Tuning a nanobody against a DUF3052 protein

The starting design was a nanobody modeled against a DUF3052 domain-containing protein from Actinomycetota, with all three binding loops (CDRs) resting on a patch of target strands and adjoining loops. All structures and binding effects described here were computed, and none was tested by experiment.

Target sequence: MLLVNAPQSLPLDGDACDDGRPEPYDVILLFCPDAAALREGFAAARERLARDGGLWVCWPKRSSGVATDLSENPVRDHGLAQGLVDNKVCAVDETWSGLRFVYRLRDR

Starting nanobody: QVKLEESGGGLVQAGRSLRLSCAASEHLSNYFGMGWFRQAPGKERESVAVIFNIEGITSYADSVKGRFTISRDNAKKTLYLQMNSLKPEDTAVYYCAAAGLGRRYPISWGQGTQVTVSS

The predicted pose of the binder on its target:
């Protein structure tokens, strides 16, 4: 698992990467506080993703109190425009939402 | 405000097994990750096993790989550590931990449960 642009270092610093394979990653979390972060980070994260892996785009929940121009629909629109498809939405934790993007079957 | 309560510790002979439990006061999906840490006398607290909310990804310390298994039951709001093939070197106080990504909740700790492994 790769974390990109995480909001803070986690004290749970376990090794989340696959044994002996730094790339491609099966799971990537891209933390996007706003649309600018999403635009800047998505393509590079996609390039590091395994063809059968999942790229989670994470954005602040409305309930977090963080101002953001992101919600589920703008995030979905960006990922679709970048050639991936979404297949799951869920909470990352109490502060962040996540939308999972995967390569289309034809691109795997 | 998060309450974590460990149980299942005790005295056990080397080569045997224990299962630790950690009851959380909230749904486990509220945490980015949860884990077990341990502290032996005169040593610093060290990570043992971590489980992340996203896709259930786990990570283990090299000293416990193949012997310990972290798991959780969301319906029971409970984190587990199955400890097999215990060694005297596993003797420590074991702590449950939960982490969020906000500044307000970097990490929450349980009170700890003693595990003592005799030869």
């Amino acid at each position: 698992m790769l974390l990109v642009n995480a909001p803070q270092s986690l004290p749970l610093d376990g090794d989340a990467c696959d044994d002996g394979r730094p790339e491609p990653y099966d799971v990537i979390l891209l933390f996007c506080p706003d649309a600018a972060a999403l635009r800047e980070g998505f393509a590079a994260a996609r390039e590091r993703l395994a063809r059968d892996g999942g790229l989670w785009v994470c954005w602040p929940k409305r309930s977090s109190g963080v101002a953001t121009d992101l919600s589920e629909n703008p995030v979905r629109d960006h990922g679709l425009a970048q050639g991936l498809v979404d297949n799951k939405v869920c909470a990352v934790d109490e502060t962040w939402s996540g939308l999972r993007f995967v390569y289309r079957l034809r691109d795997r | 405000q998060v309450k974590l309560e460990e149980s299942g510790g005790g005295l056990v002979q080397a080569g045997r097994s224990l299962r630790l439990s950690c009851a959380a006061s909230e749904h486990l999906s509220n945490y980015f990750g949860m884990g077990w840490f341990r502290q032996a006398p005169g040593k610093e607290r060290e990570s043992v096993a971590v489980i992340f909310n996203i896709e259930g990804i786990t990570s283990y310390a090299d000293s416990v790989k193949g012997r310990f298994t972290i798991s959780r039951d969301n319906a029971k709001k409970t984190l587990y550590l199955q400890m097999n093939s215990l060694k005297p070197e596993d003797t420590a106080v074991y702590y449950c931990a939960a982490a969020g990504l906000g500044r307000r909740y970097p990490i929450s700790w349980g009170q700890g449960t003693q595990v003592t492994v005799s030869s």

Residues are numbered sequentially along each chain. The binder's F32, I54 and L101 covered a hydrophobic surface that included target L3, L10, L29, F31 and V92. Binder N30 and N53 hydrogen-bonded to the target backbone, and binder E55 formed a salt bridge with target R100.

The first candidate combined Y31N and F32N in CDR1. Y31 had only grazed target V92 and D93, whereas F32 lay against L3, L10, L29 and V92. When this pair was tried, predicted binding dropped sharply. No reliable pose emerged, plausibly because a small polar side chain could not replace the ring, although Y31N may have contributed.

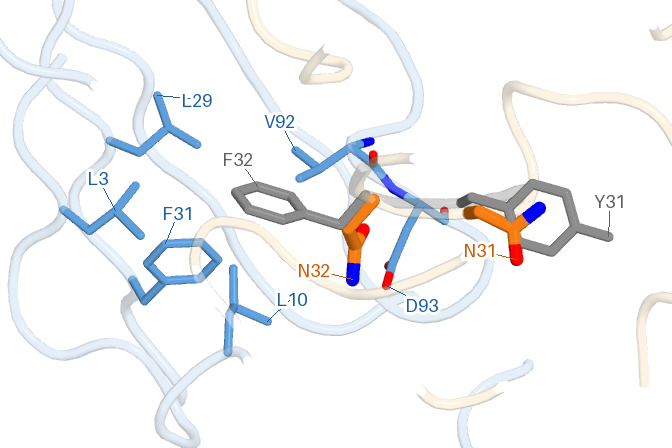
F32N and Y31N overlaid on the earlier pose near target L3, L10 and V92, with old side chains gray, new ones orange and target residues blue. Each close-up shows one of several predicted models, with close polar atoms joined by dashes; some don't hold up in repeat predictions, and the text doesn't count them.

Y105R and I107S changed CDR3 residues that had rested on target E94 and P11, respectively. In this variant, predicted recognition of the target was far poorer. Neither new side chain kept a steady contact, so lost packing was a likely cause; arginine formed no lasting salt bridge with target E94.

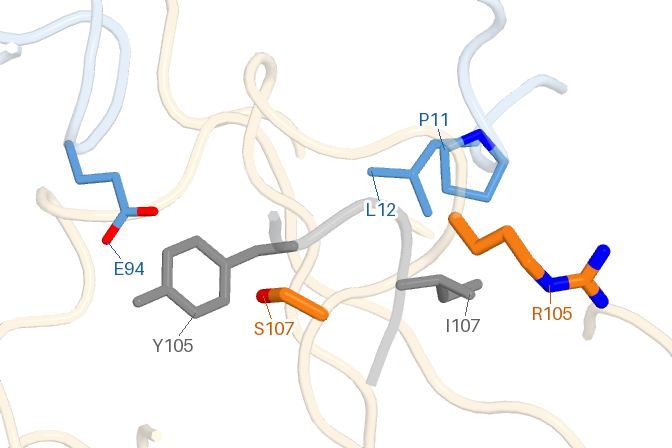
I107S and Y105R beside target P11, L12 and E94.

I54T altered a residue lying against target L29, W56 and V92, and the accompanying L101I altered one touching P7, L10, F31 and W96. Together they left the binder's modeled hold far looser than that of the starting design. The complex could not be placed confidently. Polar threonine may have suited its hydrophobic surroundings poorly, but its effect was not isolated.

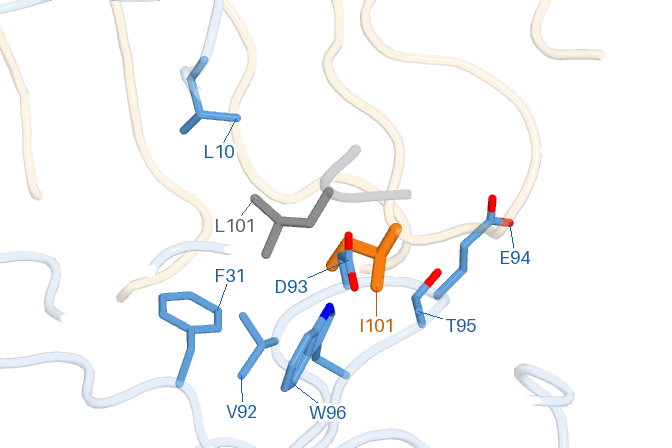
L101I overlaid on the earlier pose near target L10, F31 and W96.

S59D, G102S and Y105A came next. S59 had brushed target D15 and A16, G102 had brushed Q8 and T95, and Y105 had rested on E94. Predicted binding held about steady, and the starting design was retained. Binder D59 met target G14 and S102 made a backbone hydrogen bond with target Q8, while A105 made no steady contact and F52 lost target A16. The tyrosine therefore seemed replaceable, at least in this combination.

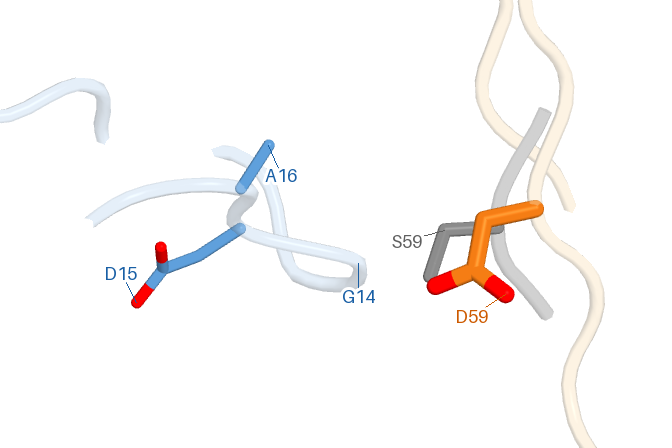
S59D beside target G14, D15 and A16.

F32K, I54F and E55V changed both residues covering target L29 and V92, along with the glutamate bonded to target W56 and R100. Computed recognition was much poorer, with no dependable pose. A buried charge, crowding by a larger ring and loss of the salt bridge were all possible causes.

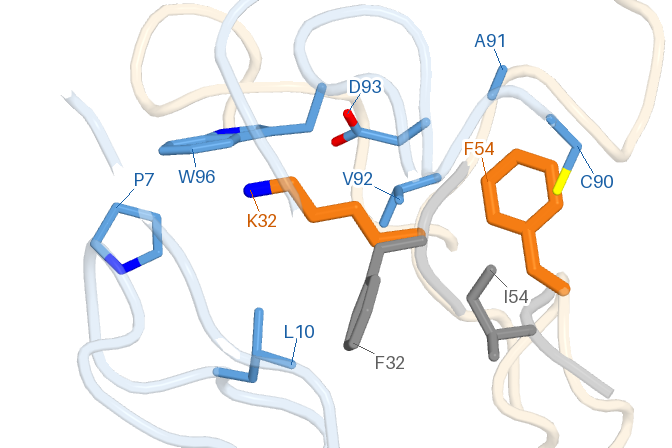
I54F and F32K overlaid on the earlier pose near target L10, A91 and V92.

In CDR2, I57T was paired with S59A. I57 had touched target M1 and V27, while S59 skimmed D15 and A16. The pair left the predicted hold about as it was and was not kept. T57 retained target M1 but lost V27, and A59 grazed target A16, suggesting that these positions tolerated smaller side chains.

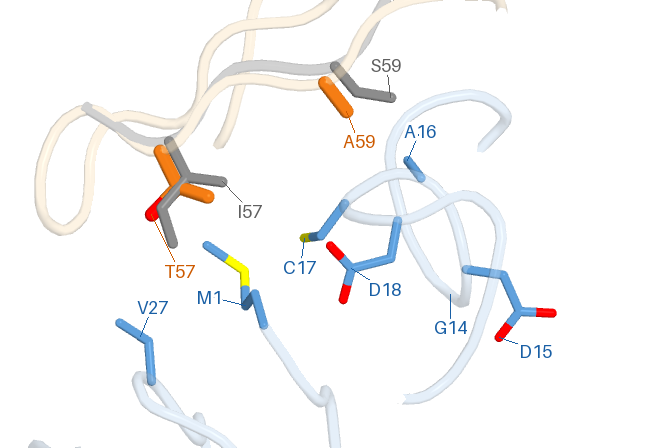
I57T and S59A near target M1, A16 and V27.

Y31N and G33V replaced residues in only slight contact with the target, Y31 at V92 and D93, and G33 at L12. When they were tried, modeled binding fell steeply, and no trustworthy pose was found. Such faint original contacts did not explain the loss; a change in CDR1 shape was one possibility.

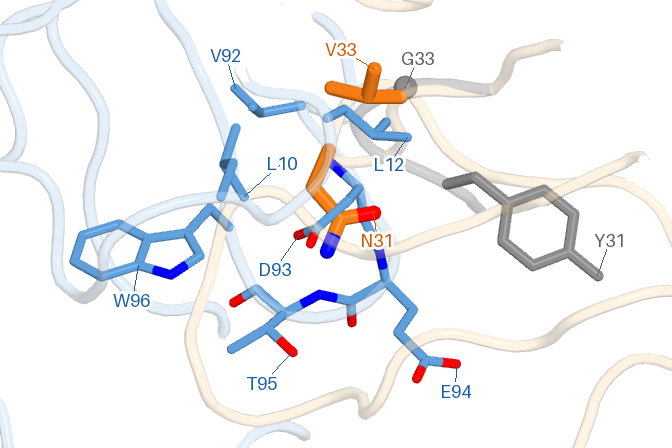
Y31N and G33V overlaid on the earlier pose near target L12, V92 and D93.

Another candidate carried F32Q, I54V and P106A. F32 and I54 had shared target L29 and V92, while P106 scarcely reached target Q8. Recognition was predicted to be far poorer, and the binding pose was uncertain. Shrinking both hydrophobic side chains and making one polar probably left the target's strands poorly covered.

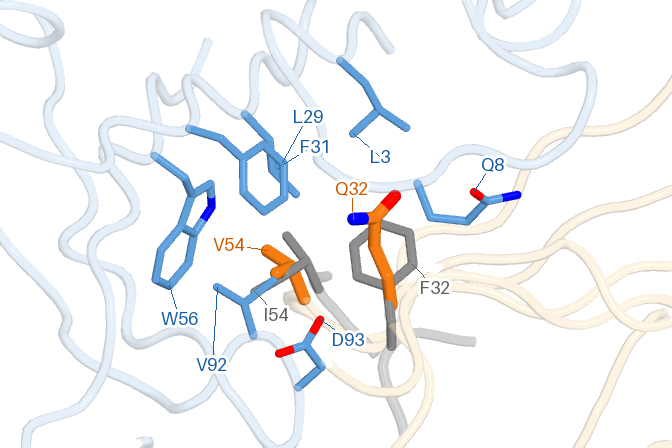
F32Q and I54V near target L3, L29, W56 and V92.

G33M, Y105D and I107T changed residues that had, respectively, grazed target L12, rested on E94 and touched P11. They left the predicted hold tighter, and this became the best design so far. M33 lay against target P11 and L12, T107 kept P11, and D105 had no steady partner; binder F37 lost its contact with L12. Methionine plausibly filled space that glycine had left empty, although the gain belonged to all three substitutions together.

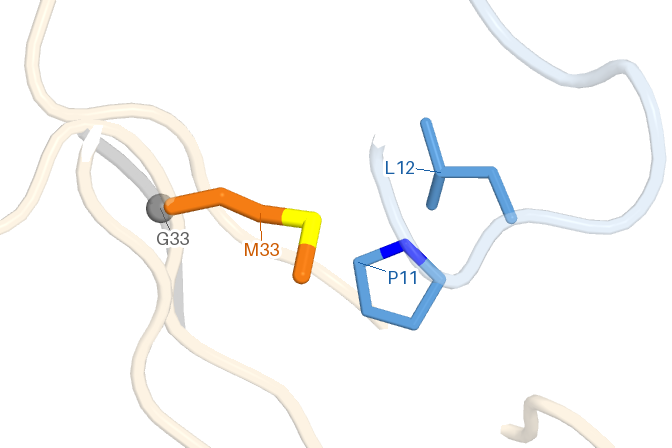
G33M beside target P11 and L12.

F32E and L101P were made on this new background. F32 had covered the hydrophobic patch, and L101 had touched target P7, L10 and F31, with backbone hydrogen bonds to D93 and W96. Predicted binding dropped heavily, leaving no reliable pose. Either change could have been responsible, since glutamate is costly to bury and proline lacks a backbone amide hydrogen.

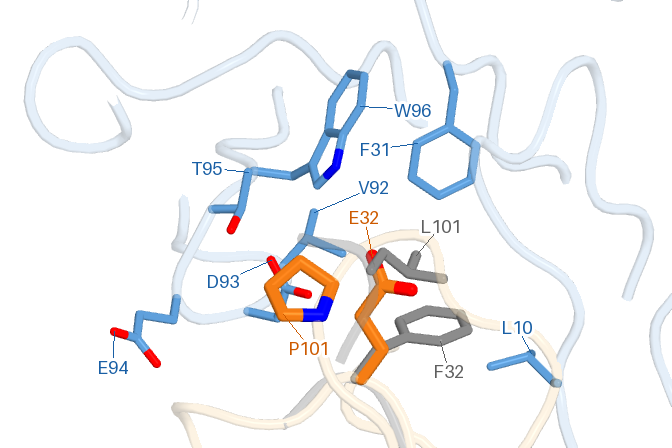
F32E and L101P overlaid on the earlier pose near target L10, F31 and D93.

F32W enlarged the ring touching target L3, L10, L29, V92 and D93, while S59N changed a residue just reaching target D15. In this variant, modeled recognition was far poorer. W32 kept target L3, L10 and D93 but lost L29 and V92, and binder L101 traded target L10 for W96. Because position 59 had tolerated other changes, a poor fit of tryptophan seemed the likelier cause.

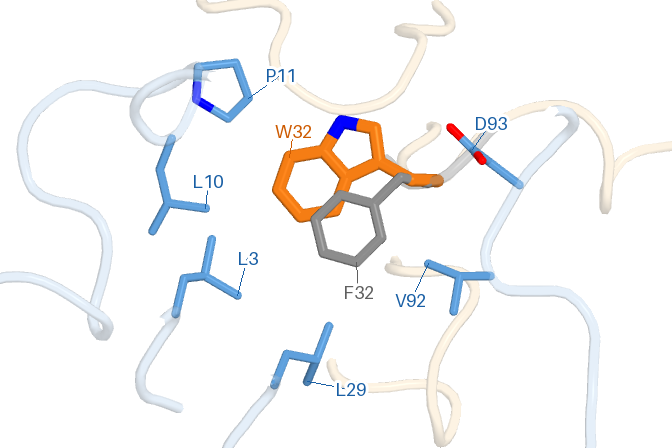
F32W among target L3, L10, L29 and V92.

N30D was combined with R104K. N30 had shared a backbone hydrogen bond with target E94, and R104 had no regular partner. The computed hold stayed about as it was in the best design so far, and neither substitution was adopted. D30 kept the bond despite the nearby like charge, presumably because it required only main-chain atoms. K104 remained unengaged, and binder E26 no longer lay close to target E94.

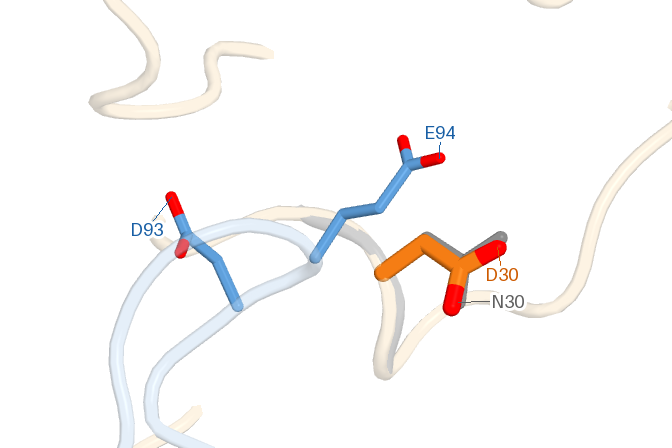
N30D beside target D93 and E94.

G102T and R104Y replaced a glycine skimming target Q8, D93 and T95, and the same unengaged arginine. When they were tried, predicted binding held roughly steady, so neither was carried forward. T102 made a backbone hydrogen bond with target Q8 and also bonded to T95, Y104 grazed Q8, and binder F32 gained target M1. The new hydrogen bonds may merely have replaced bonds to water.

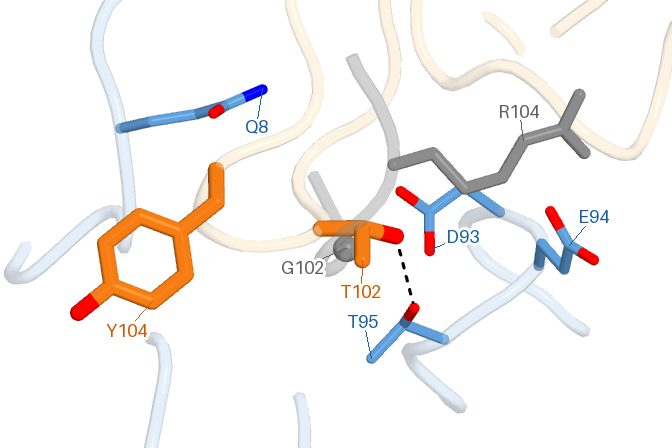
G102T and R104Y near target Q8, D93 and T95.

N30Y, V50I and E55G were introduced together. N30 had bonded to the backbone of target E94, V50 had touched target L12, and E55 had engaged target W56 and R100. Expected recognition was much poorer, and no convincing pose formed. Removing the glutamate's hydrogen bond and salt bridge was a plausible cause, though added bulk at the other positions could also have mattered.

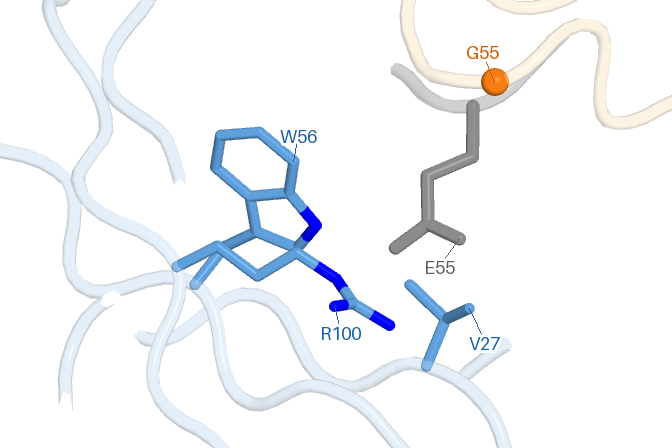
E55G overlaid on the earlier pose near target V27, W56 and R100.

S29I, G102Q and T107N followed. S29 had brushed target V92, D93 and E94, G102 had brushed Q8, D93 and T95, and T107 had rested on P11. The substitutions left the modeled hold looser and were discarded. Q102 hydrogen-bonded to target E94 and T95, N107 kept P11, and I29 stayed marginal. Elsewhere, binder F52 gained target C17, A99 gained P11, and L101 exchanged L10 for W96. These contacts did not clearly explain the decline.

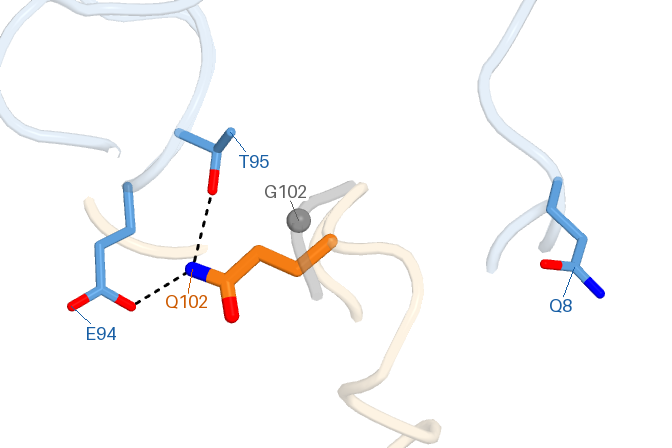
G102Q beside target Q8, E94 and T95.

M33I and L101I exchanged one hydrophobic side chain for another at each position. M33 had covered target P11 and L12, and L101 had touched P7, L10 and F31. When the pair was tried, predicted binding rose, making this the best design so far. I33 lay against target L12, while I101 touched P7, Q8 and F31, with backbone hydrogen bonds to Q8 and D93. Binder F37 regained target L12, and F52 gained L10 and C17, suggesting a closer overall fit. Neither substitution was isolated, but the result made I54T the likelier cause of the earlier loss involving L101I.

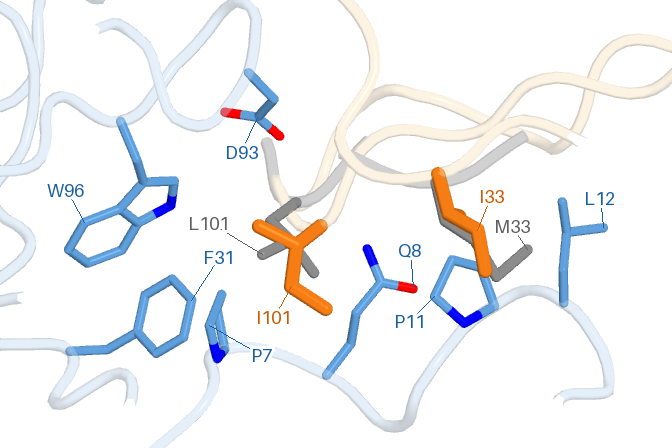
L101I and M33I near target P7, Q8, L12 and F31.

F52W and E55I were then made in that design. F52 had touched target M1, L10, A16 and C17, and E55 had engaged V27, W56 and R100. Predicted recognition was far poorer, without a dependable pose. Tryptophan may have crowded its site, and isoleucine could supply neither the hydrogen bond nor the salt bridge of glutamate.

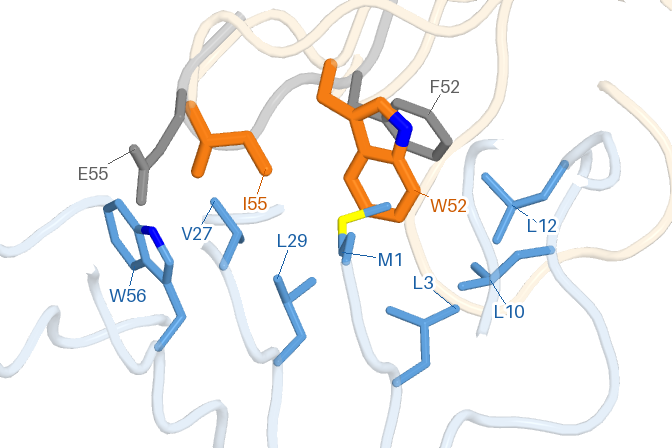
F52W and E55I overlaid on the earlier pose near target M1, L10, V27 and W56.

The best design overall carried G33I, L101I, Y105D and I107T. It had a confidently modeled interface and was predicted to bind far better than the starting design.

Final nanobody: QVKLEESGGGLVQAGRSLRLSCAASEHLSNYFIMGWFRQAPGKERESVAVIFNIEGITSYADSVKGRFTISRDNAKKTLYLQMNSLKPEDTAVYYCAAAGIGRRDPTSWGQGTQVTVSS

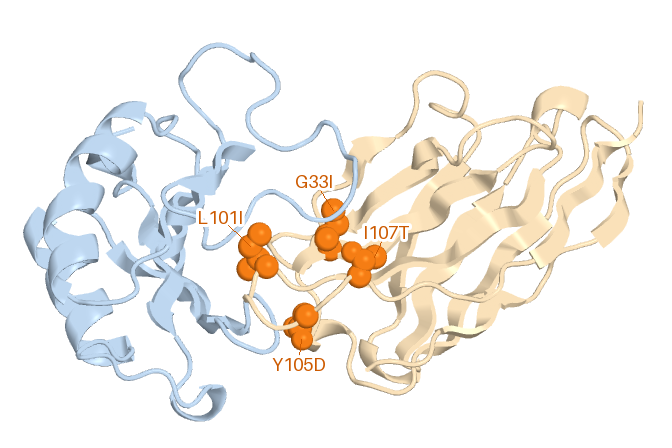
The final complex, with the target pale blue, the binder pale orange and side chains that differ from the start as orange spheres.

For this target, the predictions favored keeping binder F32, F52 and I54 on the hydrophobic surface, E55 against target W56 and R100, and the hydrogen bonds from binder positions 30 and 53 to the target backbone. Gains came in combinations that put methionine or isoleucine at binder position 33, against target L12; the best also had isoleucine at 101, against target P7 and F31, and threonine at 107. Hydrophobicity at 33 was no guarantee, since valine fared poorly alongside Y31N.

Binder positions 57, 59, 102, 104 and 105 accepted some changes, but extra hydrogen bonds from 102 brought no predicted gain. Although every candidate mixed substitutions, the predictions consistently argued against polar, charged or bulkier residues at binder position 32, and against giving up the glutamate at 55.